The target is DNA translocase FtsK from Francisella tularensis.

Target sequence: KQTVIPQAQIDETSSLLEKTLNDFNINAKVVAAYPGPLITRYEIDLARGTKVSKLTNISQDLARALSTTAVRVVEVIPGKPYVGLELPNP

Starting nanobody (VHH), numbered sequentially along the chain: QVQLVESGGGLVQPGGSLRLSCAASGFTLRYNRMTWVRQAPGKGPEWIAVIVGDGTESRTDSTKGRFTISRDNAKNTLYLQMTSLKPEDTALYYCAKIITPDDDDYYRGPGTQVTVSS

This is the structural model for those sequences.
């Protein structure tokens, strides 16, 4: 059986993601969070004109700022104008 | 724990308006994909409107722009503004917090009944 990631932690991570991305001059908003059994996916709306590669280039810095081992960038989500950030569940 | 409680339903005459509320607790509305769904007697559930964390909303064609989803992040409350109500809008209305990308799993409230009749 898997450990359920606490909702309070998902909310805290969502807030921290927006703040951290702003610190890297990436204007972004979390639009949804989807907890899964091993990872949690955060859907991110990037400001118009922002290159997704800017996000990919800082993925290790994001992992450090979020105190996690890795951040996976999902550059294209079919049917949605958003990018994804996937974080391992603790 | 995640909890959703709907209110604002009732009996209303055709052409009238209602604003439904969905008070959320145990999570922050602003970061989540939220929806209103209605279910009329003898019919399957019908998705009415969706709002995501940046405030972007979409609506089903069947309401032809008469219903507007919105939220108040400070109150952690979701709204459905309904206007020009018709008897076919009679249904149980509930809000839902979507927790999977394919919309297969969600938390919902018990719903609030809207009845449109003369």
């Amino acid at each position: 059986k898997q450990t359920v990631i606490p909702q309070a932690q998902i909310d805290e991570t969502s807030s921290l993601l927006e703040k951290t991305l702003n610190d890297f001059n990436i204007n972004a908003k979390v639009v949804a969070a989807y907890p899964g059994p091993l990872i949690t996916r955060y859907e991110i709306d990037l400001a118009r004109g922002t290159k997704v590669s800017k996000l990919t280039n800082i993925s290790q810095d994001l992992a450090r700022a979020l105190s996690t081992t890795a951040v996976r960038v999902v550059e294209v989500i079919p049917g949605k104008p958003y990018v994804g950030l996937e974080l391992p569940n603790p | 724990q995640v909890q959703l409680v709907e209110s604002g339903g009732g009996l209303v005459q055709p052409g009238g308006s209602l604003r439904l509320s969905c008070a959320a607790s145990g999570f922050t509305l602003r970061y989540n994909r939220m929806t209103w769904v209605r279910q009329a007697p003898g019919k399957g559930p019908e998705w009415i409107a969706v709002i995501v964390g940046d405030g972007t909303e979409s609506r089903t064609d069947s309401t032809k722009g008469r219903f507007t989803i919105s939220r108040d992040n400070a109150k952690n409350t979701l709204y459905l503004q309904m206007t020009s109500l018709k008897p076919e809008d009679t249904a149980l209305y509930y809000c839902a917090k979507i927790i999977t990308p394919d919309d297969d799993d969600y938390y919902r409230g018990p719903g609030t009944q809207v009845t449109v009749s003369s």

All structures and binding changes here are computed predictions, not measurements.

The first variant is V52F/T100V, in CDR2 and CDR3 of a starting design that has no reliable placement on FtsK. The pair is flagged for a predicted affinity loss. The variant cannot be placed either, so contacts offer no explanation.

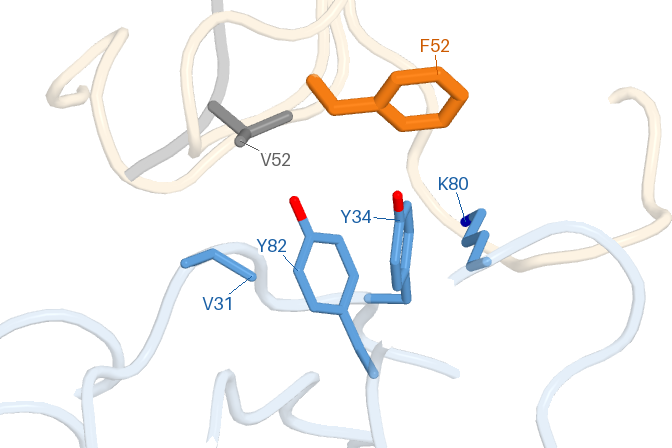
V52F, with the old side chain gray, the new one orange, and target Val31, Tyr34, Lys80 and Tyr82 blue. In every panel, a dashed line is a polar contact in that particular model; only those that persist from model to model count as bonds in the text.

The binder is changed by T28I in CDR1, where Thr28 has no assignable contacts. What follows is enhanced predicted binding, and this becomes the current lead. The binder now takes a defined pose, with Ile28 resting against target Asp11 and hydrogen-bonding to it through the backbone. Threonine has the same backbone, so the benefit probably comes from isoleucine's larger nonpolar surface or its effect on loop shape.

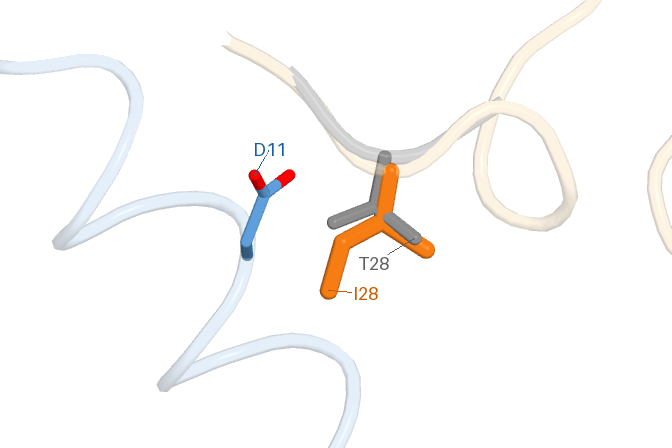
T28I beside target Asp11.

F27G/Y31N replaces two CDR1 aromatics: Phe27 lies against target Gln7, and Tyr31 against target Ser14, Ser15 and Val30. After these edits, the binder is expected to show a large affinity loss relative to the current lead. No dependable pose remains, plausibly because neither replacement covers the target helix as a ring does.

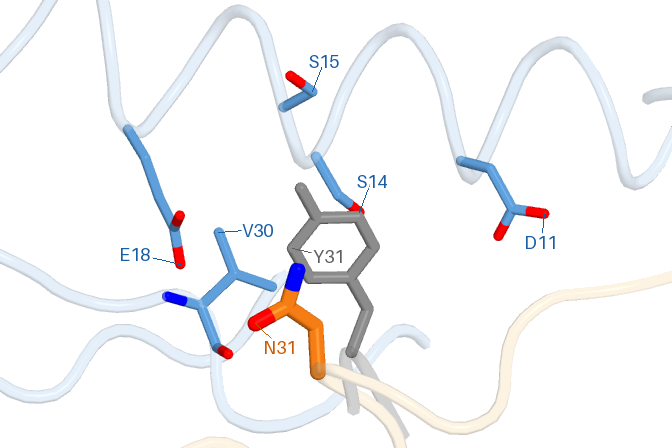
Y31N overlaid on the earlier pose, with target Ser14, Ser15 and Val30.

F27H/V52W alters the ring on target Gln7 and the valine on target Val31. As modelled, the pair is a large loss for binding. The binder's position becomes uncertain. Tryptophan may be too bulky for the valine's space, though histidine could also contribute.

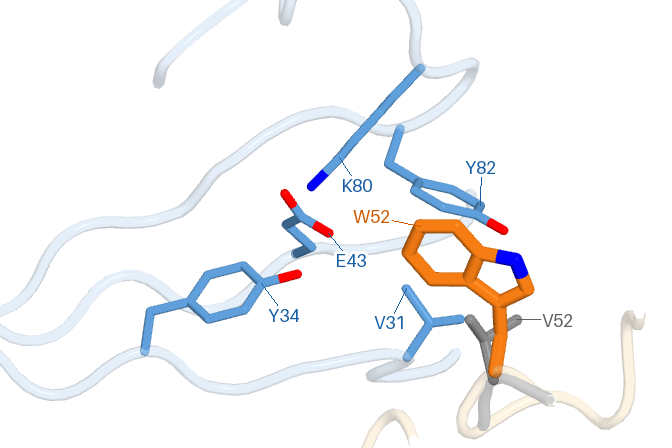
V52W overlaid on the earlier pose, with target Val31, Lys80 and Tyr82.

T100E replaces a CDR3 threonine that grazes target Tyr34. The flag here is a large predicted drop in affinity. This edit alone unsettles the pose, suggesting that glutamate's length or charge is poorly tolerated even where contact is light.

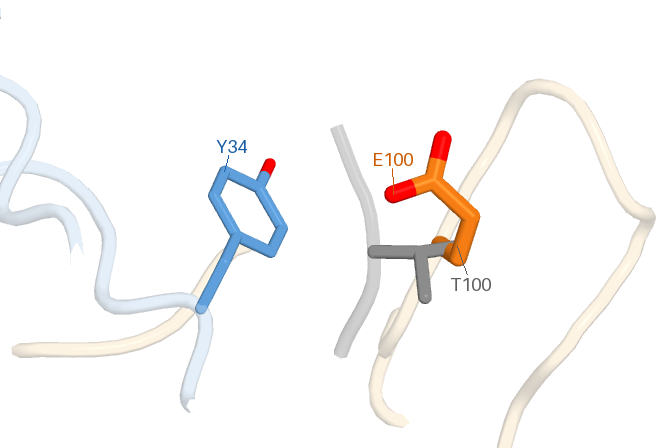
T100E beside target Tyr34.

The binder is changed by N32D/P101A. Its Asn32 skims target Gln7, Asp11 and Val31 through Ala33, while its Pro101 sits against target Tyr34. Severe impairment of predicted binding follows, with no trustworthy pose. Aspartate might repel target Asp11, and alanine gives up proline's rigidity and ring surface.

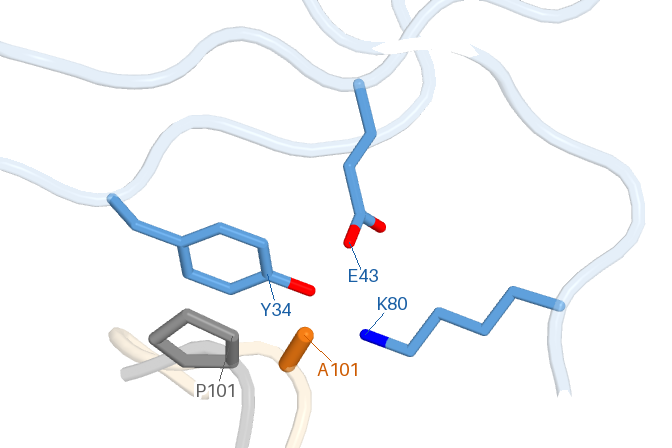
P101A overlaid on the earlier pose, with target Tyr34, Glu43 and Lys80.

F27Y/G53S edits the ring on target Gln7 and a CDR2 glycine whose backbone hydrogen-bonds to that of target Val31. Afterward, computed affinity falls far below that of the current lead. The binder has no clear placement. Serine may crowd the close backbone approach, but its effect cannot be separated from the tyrosine's.

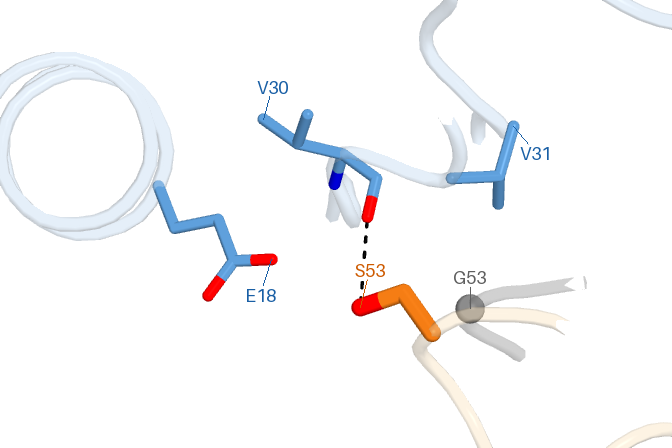
G53S with target Glu18, Val30 and Val31.

R33Y/I99G replaces binder Arg33, near the similarly charged target Lys80, and binder Ile99, which brushes target Tyr34 and Pro35. The prediction reads as a heavy loss for binding. The pose is unresolved, and any relief of repulsion may be outweighed by tyrosine's bulk or a floppier CDR3.

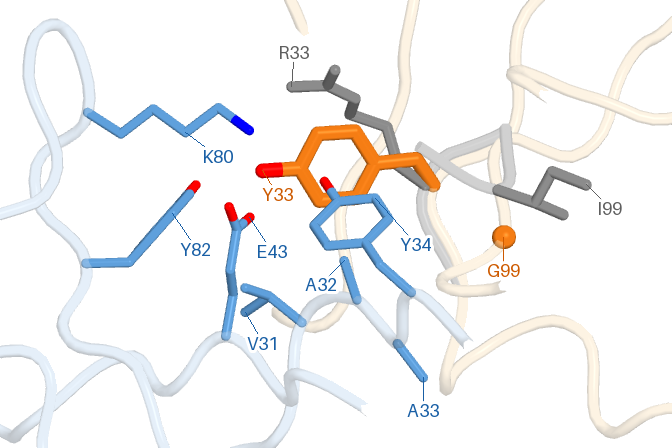
R33Y/I99G overlaid on the earlier pose, with target Tyr34, Glu43 and Lys80.

F27H/I98L changes the ring on target Gln7 and a CDR3 isoleucine in faint contact with target Ala33 and Tyr34. It is flagged for a large computed affinity loss. No new contacts can be assigned. A more polar ring could weaken packing, and leucine's different branching could reshape the loop.

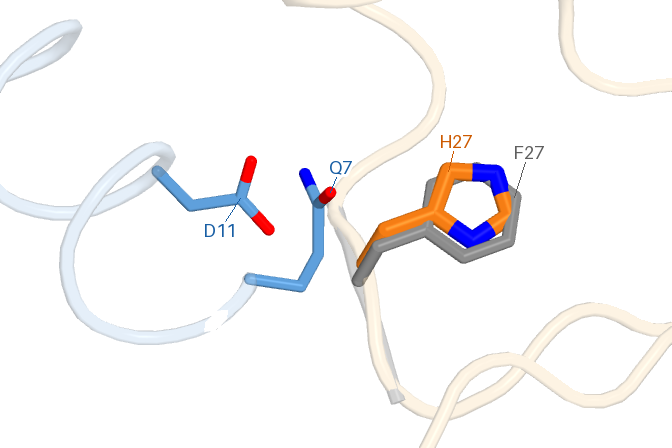
F27H with target Gln7 and Asp11.

The binder is changed by R33Q/P101Y, at the arginine near target Lys80 and the proline on target Tyr34. What follows is sharply impaired predicted binding, without a settled pose. Both variants that remove Pro101 fare badly, as do both that remove Arg33, so either binder residue may matter, though neither is tested alone.

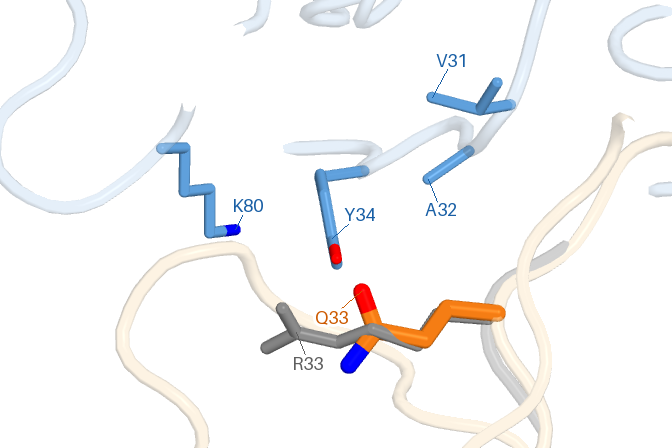
R33Q with target Val31, Ala32, Tyr34 and Lys80.

N32A/G53W trims the asparagine that skims the target's helix and strand, and enlarges the glycine bonded to target Val31. After these edits, expected affinity is far lower than the current lead's. No convincing pose emerges. Tryptophan may hold the backbones apart, while alanine may remove polar support for CDR1.

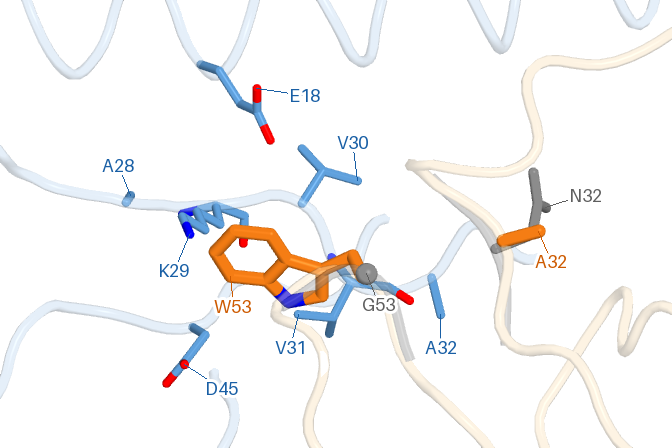
N32A/G53W overlaid on the earlier pose, with target Lys29, Val30, Val31 and Ala32.

Y31F/D103G removes the hydroxyl from the ring on target Ser14, Ser15 and Val30, along with a CDR3 aspartate that has no lasting target contact. As modelled, this is a gain for binding, and both edits join the current lead. Binder Phe31 keeps those contacts, adds target Asp11, and forms a backbone hydrogen bond with target Ala33, while binder Gly103 makes no steady contact. The ring may seat better without its hydroxyl, although the glycine could help indirectly.

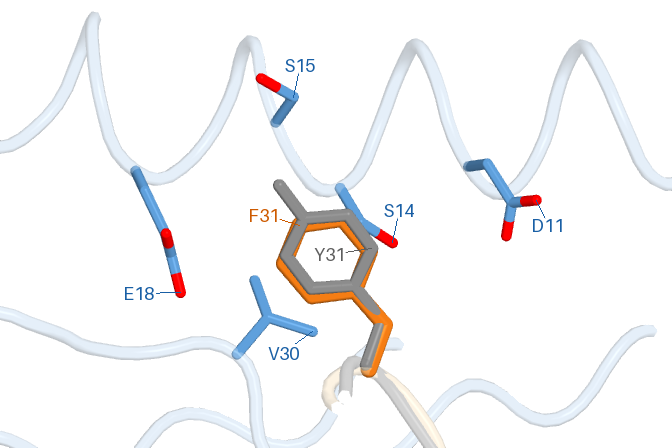
Y31F with target Asp11, Ser14, Ser15 and Val30.

F31I replaces that phenylalanine, which touches target Asp11, Ser14, Ser15 and Val30 and bonds to target Ala33. The edit is flagged for a steep predicted affinity loss. The pose is no longer defined, so hydrophobicity alone seems insufficient: a branched side chain probably cannot reproduce the flat ring's fit.

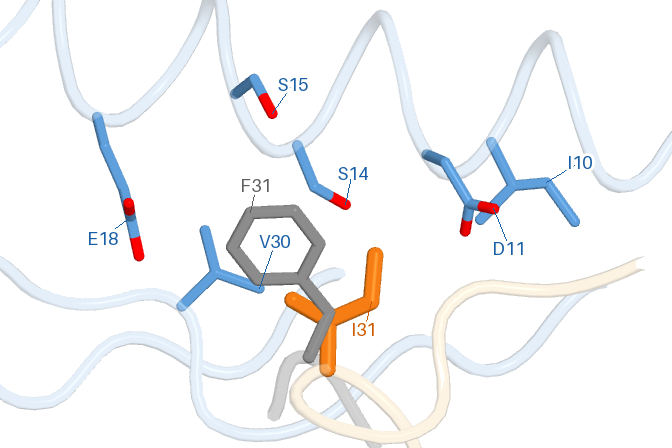
F31I with target Asp11, Ser14, Ser15 and Val30.

The binder is changed by F31Y/I99T, restoring the hydroxyl on the ring against the target helix and shrinking the residue that brushes target Tyr34 and Pro35. Impaired predicted binding follows. Binder Thr99 keeps those light contacts, but binder Tyr31 loses the packing on target Asp11 and the bond to target Ala33. This supports a preference for phenylalanine without excluding a cost from threonine.

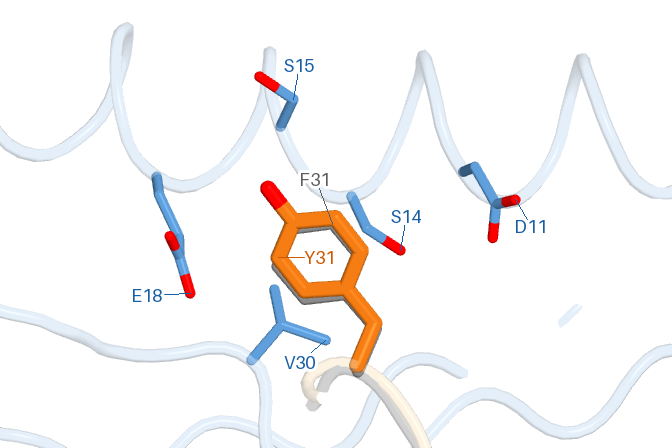
F31Y with target Asp11, Ser14, Ser15 and Val30.

T100H swaps the threonine grazing target Tyr34 for a ring. After this edit, the binder is expected to lose affinity relative to the current lead. Histidine makes the same faint contact, so the contacts do not explain the loss. Taken with T100E, it hints that larger side chains suit this position poorly.

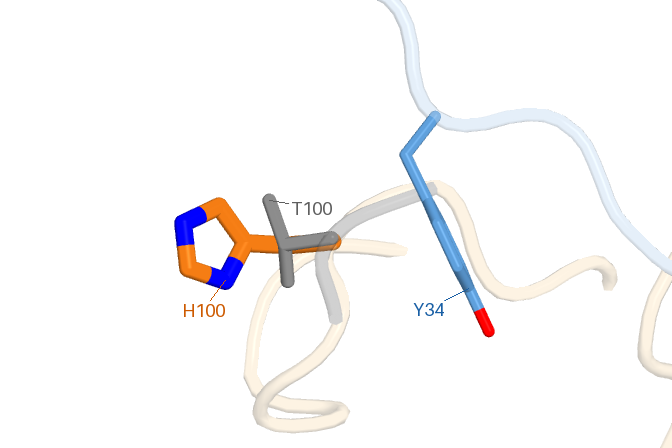
T100H beside target Tyr34.

F27H, now alone, replaces the phenylalanine on target Gln7. The prediction reads as a loss for binding. Histidine still lies against that glutamine, and binder Ile99 even gains packing on target Pro35. The smaller, more polar ring may simply make a poorer contact.

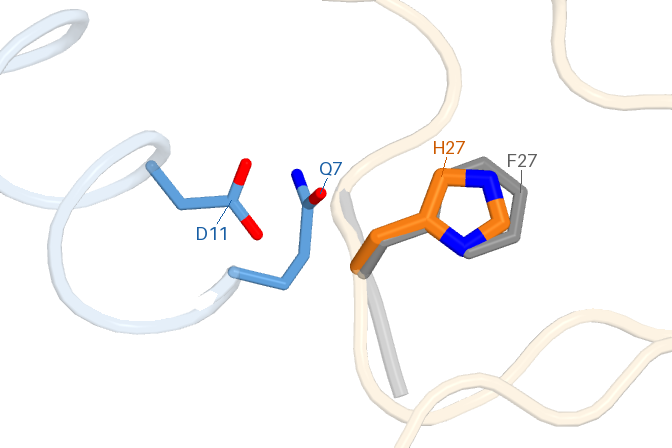
F27H with target Gln7 and Asp11.

T56P/D105E edits a CDR2 threonine and a CDR3 aspartate that lightly touch target Tyr82 and Lys1, respectively. The pair is flagged for a large predicted affinity gain and joins the current lead. Neither new residue holds a target contact, but the interface shifts. Binder Phe31 gains packing on target Glu18 and a backbone hydrogen bond with target Ala32, and binder Val52 reaches target Tyr82. Binder Gly53 and Asp54 give up their bond and packing, respectively, with target Val31, and Asp54 is no longer near the similarly charged target Asp45. Proline may reshape CDR2 and ease that repulsion, but neither edit is isolated.

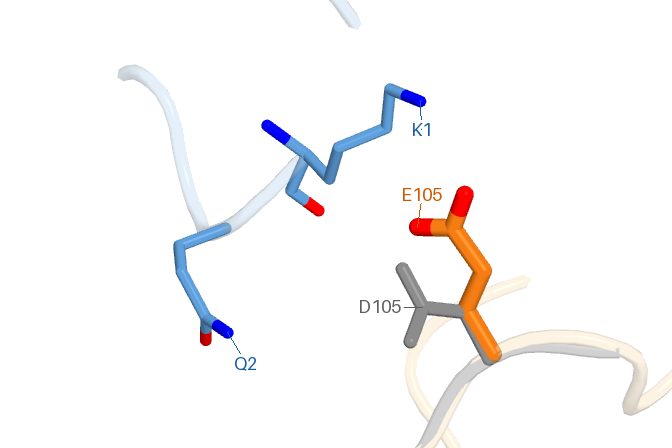
D105E with target Lys1 and Gln2.

The best design overall carries T28I/Y31F/T56P/D103G/D105E. It has a confidently modelled interface and is predicted to bind far better than the start.

Final sequence: QVQLVESGGGLVQPGGSLRLSCAASGFILRFNRMTWVRQAPGKGPEWIAVIVGDGPESRTDSTKGRFTISRDNAKNTLYLQMTSLKPEDTALYYCAKIITPDGDEYYRGPGTQVTVSS

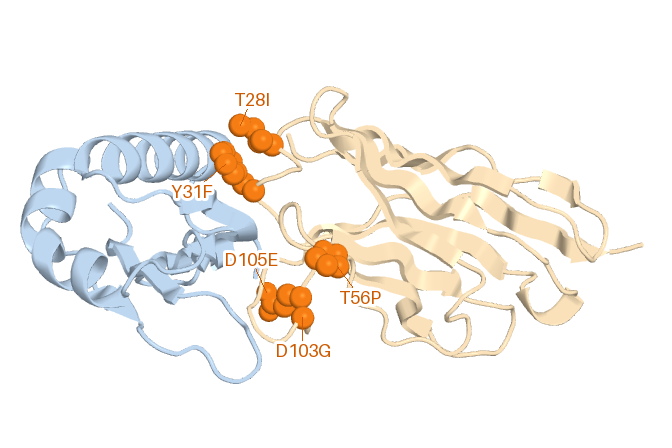
The final complex, with the target pale blue, the binder pale orange, and side chains that differ from the start as orange spheres.

The predictions favor a binder whose CDR1 covers the target helix and reaches the neighbouring strand. Binder position 31 is best as phenylalanine, lying on target Ser14, Ser15, Glu18 and Val30 with backbone bonds to target Ala32 and Ala33. Binder Phe27 supplies a nonpolar ring against target Gln7, and binder Ile28 a nonpolar side chain against target Asp11. In the other loops, the favored design keeps a compact Val52 on target Val31 and Tyr82, and a rigid Pro101 on target Tyr34, with a backbone bond to target Lys80.

Salt bridges from binder Arg30 to target Glu18 and binder Asp54 to target Lys29 complete the modelled interface, together with binder Val2 and Lys97 at target Gln7, though no edit tests these four. The binder's Pro56 and Glu105 are worth keeping as a pair, despite their lack of steady contact.

The predictions disfavor isoleucine at binder position 31, histidine at 27, and glutamate or histidine at 100. On the weaker evidence of paired edits, they also argue against enlarging binder Val52 or Gly53, or replacing its Asn32, Arg33, Ile98, Ile99 or Pro101.